# A helical minibinder against a fish Ig-like domain-containing protein

The binder covers a long stretch of the target, an Ig-like domain-containing protein from ray-finned fish. The surface runs from a greasy N-terminal helix across strands and loops studded with aromatic and charged side chains. The binder, 89 residues long, lays two helices against it. All structures and outcomes here come from computational prediction, not from measurement.

Target sequence: MLTLLVLTSVVLLSAAPQSEAIVVYTGWERHALVGSDIRLSCSFFSWRWTSDDVTFSWSYRPDGAKDSISIFHYTNGVPYVDNKGPFRDRLEFVGNPARRDGSILIRNLDFYDNGTFTCDAKNPPDIVGRPSSVRLLVFEKNSQVPVQSQFRLV

Starting binder: QKYSKKEKIFIILFFILQILYLLRQLKHLQDALDMMEEQRREEEEEDGEEGYEEYDENYYRYQQVRRQNQIVKAALAAQIILLIAFLAQ

Backbone model:
Amino acid sequence: MLTLLVLTSVVLLSAAPQSEAIVVYTGWERHALVGSDIRLSCSFFSWRWTSDDVTFSWSYRPDGAKDSISIFHYTNGVPYVDNKGPFRDRLEFVGNPARRDGSILIRNLDFYDNGTFTCDAKNPPDIVGRPSSVRLLVFEKNSQVPVQSQFRLV
Amino acid sequence: QKYSKKEKIFIILFFILQILYLLRQLKHLQDALDMMEEQRREEEEEDGEEGYEEYDENYYRYQQVRRQNQIVKAALAAQIILLIAFLAQ
Repeated sequence: MLTLLVLTSVVLLSAAPQSEAIVVYTGWERHALVGSDIRLSCSFFSWRWTSDDVTFSWSYRPDGAKDSISIFHYTNGVPYVDNKGPFRDRLEFVGNPARRDGSILIRNLDFYDNGTFTCDAKNPPDIVGRPSSVRLLVFEKNSQVPVQSQFRLV
Repeated sequence: QKYSKKEKIFIILFFILQILYLLRQLKHLQDALDMMEEQRREEEEEDGEEGYEEYDENYYRYQQVRRQNQIVKAALAAQIILLIAFLAQ
């Protein structure tokens, strides 16, 4: 009995996490037309069940800026959009925290929205992990018309 | 390899609990991978033929979760095999 229990415990331990307590993923780069809407996806993996205290934070660094600004925060089951930021009337939370999805929708993209968006997720007690960044490129219709449509409903 | 009835019941319950734990973790990993793969597909469609074979942080994050998923699958298979071998005795 003891030998078998030790063997099965070793098998279980070999499946233990080999990385950070939480892994956040946003992708790398997204392209969109001026005037369109875009869904910026953010997901995470964590060993634990999704906590009631799960949080998502989005920050934004415009092209050419040195510092990021906070544009969105989800905590205690409530989404908070920065009411003074560049997206105050155009940002909507479209994620599902129970499914580890902290995605946002940005409506009516402007050429000056180019920049880097960073998502950070915490699933207490799993809070150790790096934020993930995605670059947004917004371009004009006639210079970006691809052979196939690349803009998806999110 | 001779076990009492009480010991056999304990061992079976121990295996069942471990298998349930691994199945839960596999679901979490699969859900995460499904989302990551959807995001990667969207990026590929936006870029057309321009492949992004960069070994950036997002690539390593995806591979981390992919490797963990494979390890959990292997551990689940091993536990099931061990349980079957135990029951065959």

## 1. E45Q

E45Q is expected to leave affinity about the same, and the starting design remains the running best. Neither glutamate nor glutamine at this spot in the binder's first helix keeps a lasting hold on the target, so the charge appears to matter little.

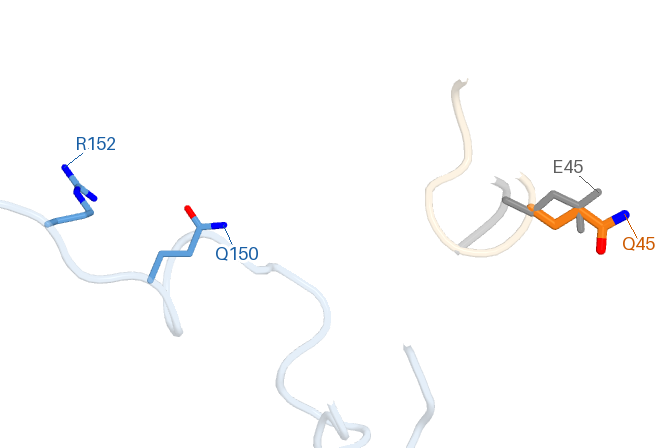
E45Q near target Gln150 and Arg152, with the old side chain gray, the new one orange and target residues blue. Only one of the repeated predictions is pictured each time, with dashes for its possible hydrogen bonds; the discussion ignores those that don't recur across predictions.

## 2. E43D

E43D is expected to reduce affinity and is dropped. Binder Glu43, in the first helix, rests against target Gly27 and hydrogen-bonds to the backbone of Trp28. The variant cannot be placed reliably on the target. Aspartate keeps the charge but is one methylene shorter, which suggests that reach matters here.

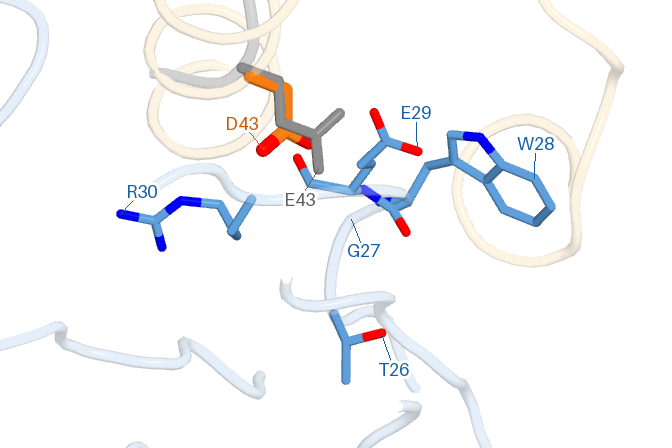
E43D, overlaid on the earlier design's pose, beside target Gly27, Trp28 and Glu29.

## 3. E43D/E46K/Y52L

With E43D/E46K/Y52L, predicted affinity falls and the binding mode is uncertain. Binder Glu46 forms a salt bridge with target Arg30 and a hydrogen bond to the His31 backbone; lysine would bring like charges together. Binder Tyr52, in the connecting loop, has no lasting partner. Because E43D is unfavorable alone, the other swaps cannot be judged.

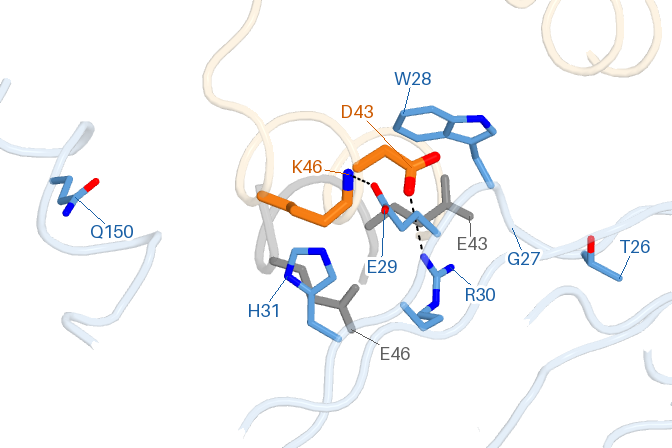
E46K and E43D near target Trp28, Arg30 and His31.

## 4. E57L

E57L is expected to weaken binding. Binder Glu57, at the start of the second helix, forms a salt bridge with target Arg130. Leucine cannot supply that pairing, which may be why the variant finds no dependable placement.

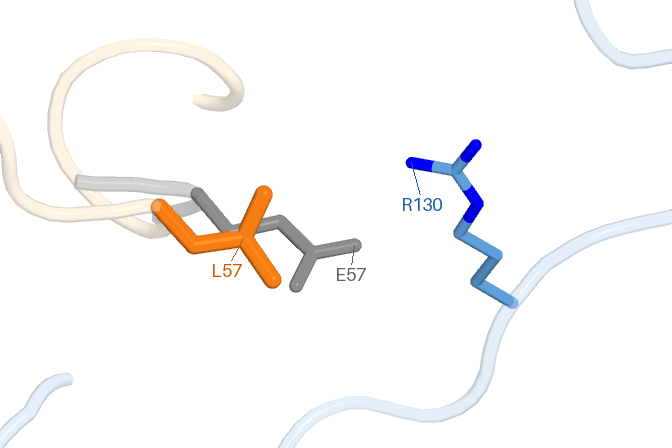
E57L beside target Arg130.

## 5. D47M/I71L/A78N

Little change in affinity is expected from D47M/I71L/A78N, and the running best stands. Binder Asp47 hydrogen-bonds to target His31 but lies near the like-charged Glu29. Methionine gives up both the bond and the repulsion, resting against Glu29 instead. In the second helix, Leu71 is peripheral, as isoleucine was, and Asn78 loses alanine's contact with target Val11. Gains and losses may cancel.

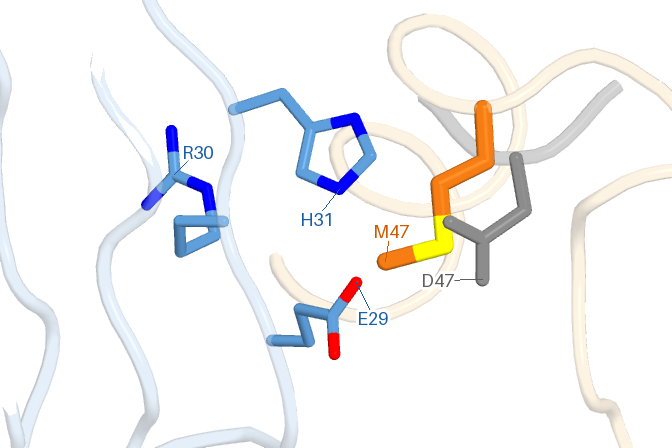
D47M beside target Glu29, Arg30 and His31.

## 6. F15T/E43D/A75G

F15T/E43D/A75G lowers expected affinity and leaves the binder's position unresolved. Binder Phe15 lies against Leu4 and Thr8 of the target helix, and threonine offers much less nonpolar surface. Binder Ala75 only grazes target Val11 and Ala15, though glycine could loosen its helix. E43D could account for the loss by itself.

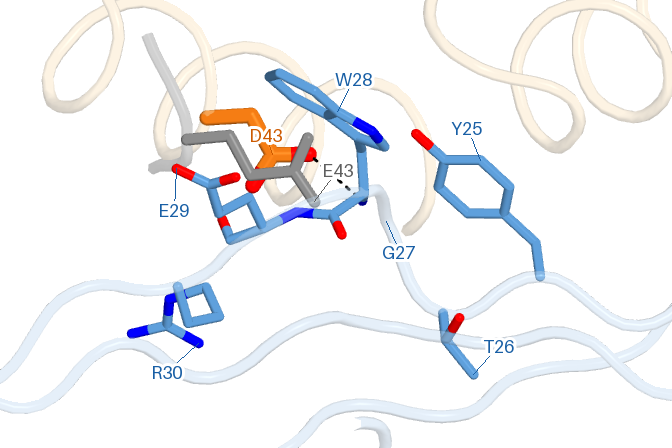
E43D near target Gly27, Trp28 and Glu29.

## 7. M36L/D56V/E57D

Affinity is expected to drop with M36L/D56V/E57D, which yields no trustworthy arrangement of the complex. In the running best, binder Met36 touches target Tyr25, Asp56 touches Trp28, and Glu57 pairs with Arg130. The shorter Asp57 might struggle to reach that arginine, but any of the three swaps could be responsible.

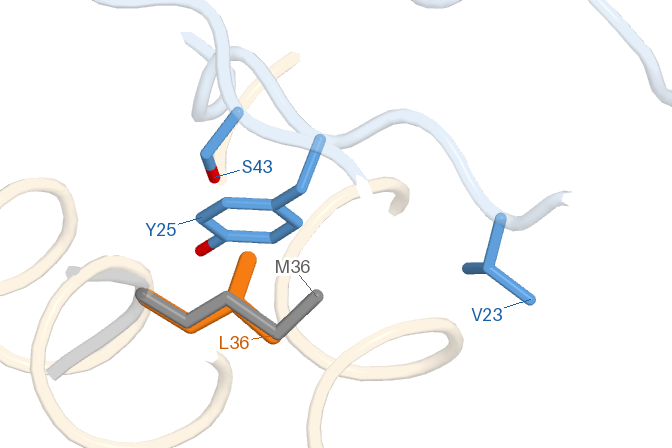
M36L, overlaid on the earlier design's pose, near target Val23, Tyr25 and Ser43.

## 8. N58Q

N58Q is expected to enhance affinity and becomes the running best. Binder Asn58, early in the second helix, lies against target Tyr25 and Gly27, hydrogen-bonding to the Gly27 backbone and to Ser132. Glutamine keeps all of this, adding contact with Trp28 and a bond to the Thr26 backbone. Its extra methylene seems to carry the amide within reach of more partners. Elsewhere, binder Glu43 gains a bond to the target Glu29 backbone, while binder Asp47 loses its bond to His31.

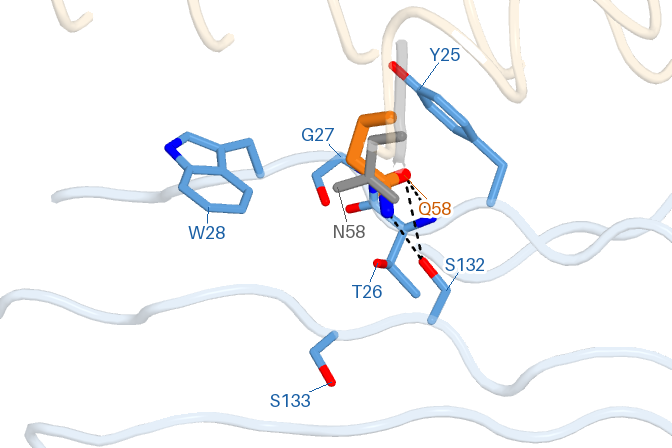
N58Q among target Tyr25, Thr26, Gly27, Trp28 and Ser132.

## 9. A32F/D56T

Adding A32F/D56T raises expected affinity, and both swaps join Gln58 in the running best. Binder Ala32, in the first helix, only brushes target Phe44 and Phe45. Phenylalanine spreads across Val23, Tyr25, Ser43, Phe44 and Phe45, apparently filling a largely nonpolar patch that alanine leaves open. In the binder loop, Thr56 meets target Trp28 more fully than aspartate did. The ring is the more obvious explanation, but neither swap is tested alone.

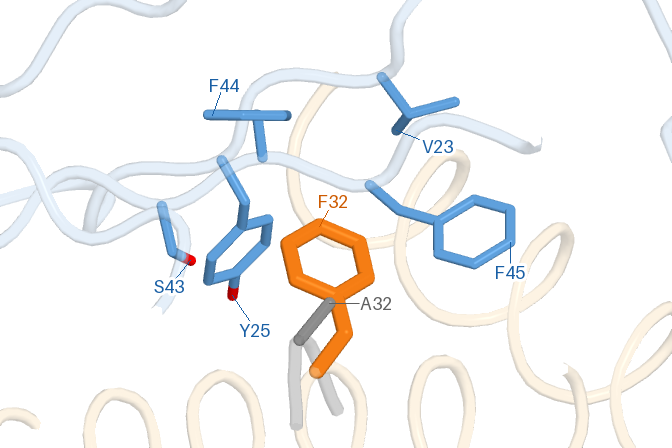
A32F against target Val23, Tyr25, Ser43, Phe44 and Phe45.

## 10. E57S

E57S is expected to reduce affinity and is not kept. Serine loses the salt bridge to target Arg130 and finds no replacement. Since a small polar residue and the nonpolar leucine both fall short, the position probably needs glutamate's charge, and perhaps its length.

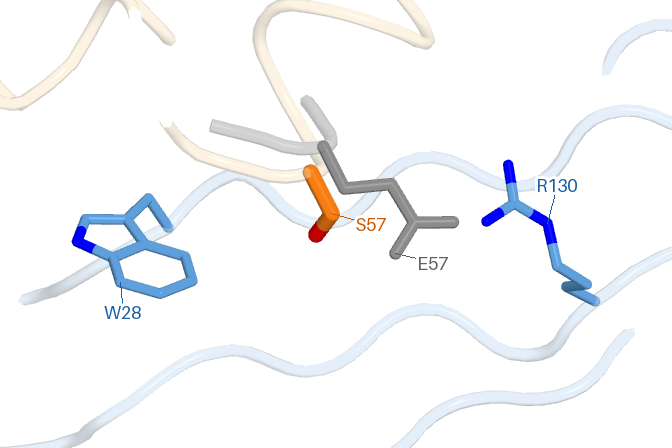
E57S near target Trp28 and Arg130.

## 11. D47I

For D47I, expected affinity is essentially unchanged, so Asp47 stays in the running best. The aspartate touches target His31, whereas isoleucine touches Glu29. Trading one contact for another at the end of the first helix seems to bring no net benefit.

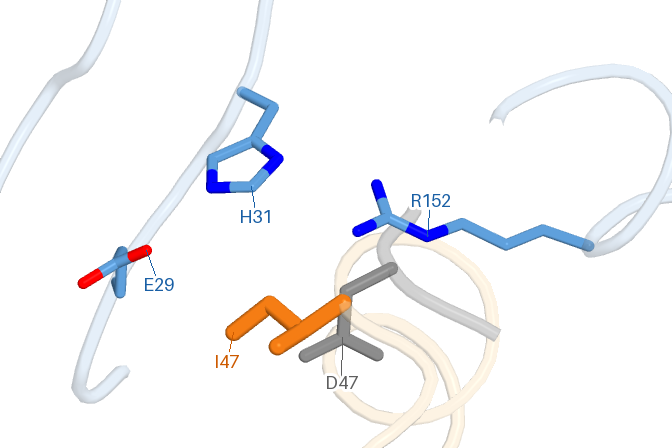
D47I near target Glu29, His31 and Arg152.

## 12. F14Y/Q25L

A large loss of affinity is expected from F14Y/Q25L. Binder Phe14 only skims target Ser9, while tyrosine hydrogen-bonds to it and contacts Leu5. Binder Leu25 still touches target Trp47, but cannot make glutamine's hydrogen bond to its backbone. The binder shifts, pulling Phe32 away from target Val23 and Ser43, and Glu43 away from Gly27. The missing backbone bond may have held the helix in register, although the two swaps are not separated.

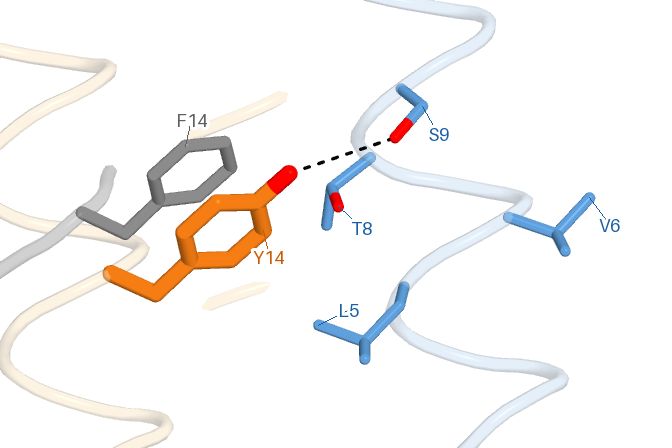
F14Y beside target Leu5, Thr8 and Ser9.

## 13. L29I/M36W/Q89E

L29I/M36W/Q89E is expected to reduce affinity sharply. Binder Ile29 keeps leucine's contact with target Phe45 and adds Trp47, while Trp36 meets Tyr25 as methionine did. The binder's last residue stays unengaged. However, binder Gln25 loses both its contact and its backbone bond with Trp47, and Phe32 loses Val23. A branched residue and a bulky one flanking Phe32 may disturb the fit of the first helix.

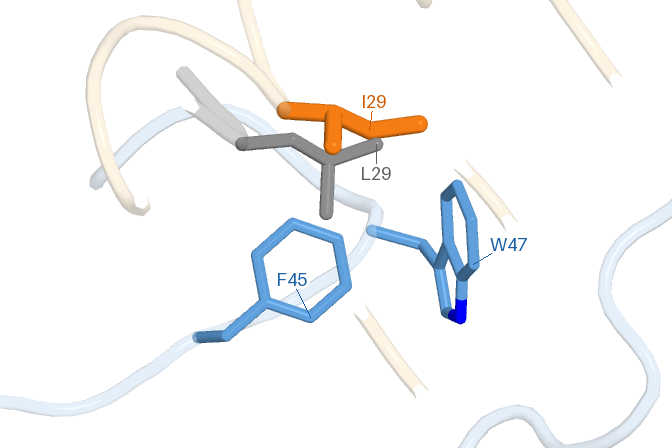
L29I beside target Phe45 and Trp47.

## 14. L29Y/A75Y

Predicted affinity falls steeply with L29Y/A75Y. Binder Tyr29 contacts target Phe45, as leucine did. Tyr75 reaches target Leu12 and hydrogen-bonds to the Ala15 backbone, where alanine had no firm partner. Meanwhile, binder Phe32 loses target Val23, and Arg61 no longer lies against Arg130. Crowding by the larger rings is possible, but the contacts do not clearly explain so large a drop.

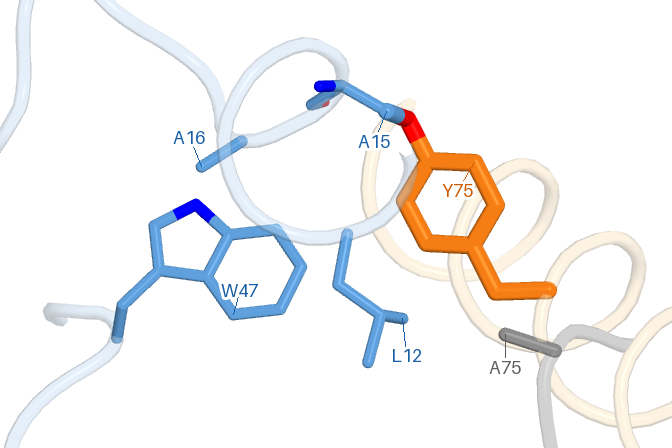
A75Y near target Leu12, Ala15, Ala16 and Trp47.

## 15. D47I/N69R/I71R

D47I/N69R/I71R is expected to enhance affinity, and all three swaps are kept. Binder Ile47 touches target Glu29 as well as His31. Position 69 remains unengaged, and Arg71 comes only lightly against target Ser14, Ala15, Ala16 and Gln18, where isoleucine had no lasting contact. Elsewhere, binder Met35 gains contact with target Tyr25, and Gln64 a hydrogen bond to Glu20. D47I alone makes little difference, so one or both arginines presumably contribute, perhaps indirectly or together with Ile47.

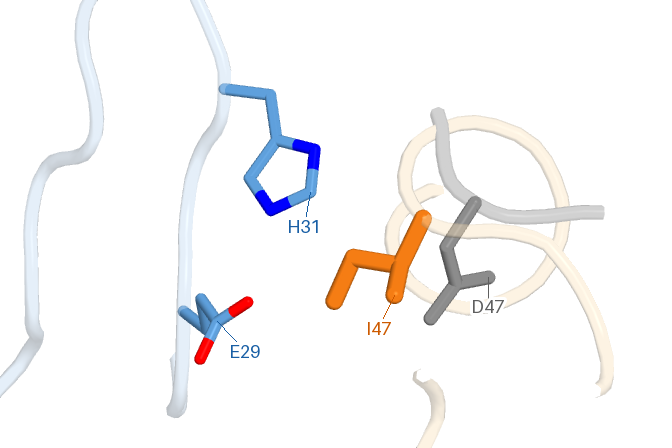
D47I beside target Glu29 and His31.

## The final design

The best design overall carries A32F/D47I/D56T/N58Q/N69R/I71R. It is expected to bind far more strongly than the starting design, and its interface is predicted with confidence.

Final binder: QKYSKKEKIFIILFFILQILYLLRQLKHLQDFLDMMEEQRREEEEEIGEEGYEEYTEQYYRYQQVRRQRQRVKAALAAQIILLIAFLAQ

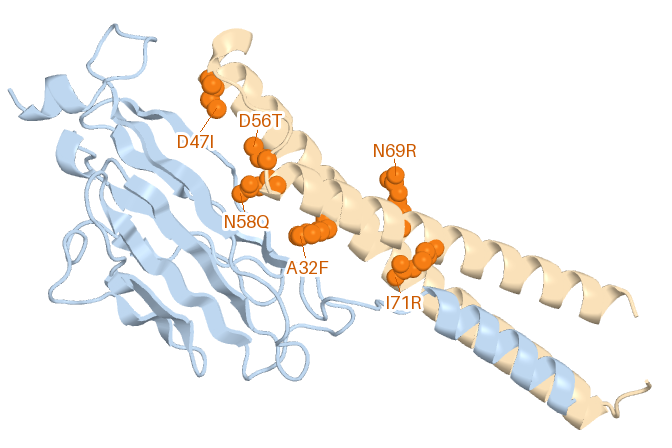
The final complex, with the target pale blue, the binder pale orange and side chains that differ from the start shown as orange spheres.

## What this target wants from a binder

The predictions favor a nonpolar center held in place by polar side chains of the right length. Binder Phe32, flanked by Leu29 and Met36, covers the target's Val23, Tyr25, Phe44 and Phe45 patch. Binder Phe15 and Leu82 lie along the target's greasy helix.

Single swaps give the firmest evidence. They favor glutamine at binder position 58 for the target's Thr26 to Trp28 loop, glutamate at 43 to reach that loop's backbone, and glutamate at 57 opposite Arg130. With less direct support, the predictions favor keeping binder Gln25 for the Trp47 backbone and Glu46 for Arg30. Binder positions 45 and 47 appear tolerant.

The changes to avoid are shortening Glu43, removing the charge at 57 and, more tentatively, crowding Phe32 with bulkier neighbors. New contacts alone are a poor guide: all three variants with steep predicted losses gain some, yet each parts binder Phe32 from target Val23.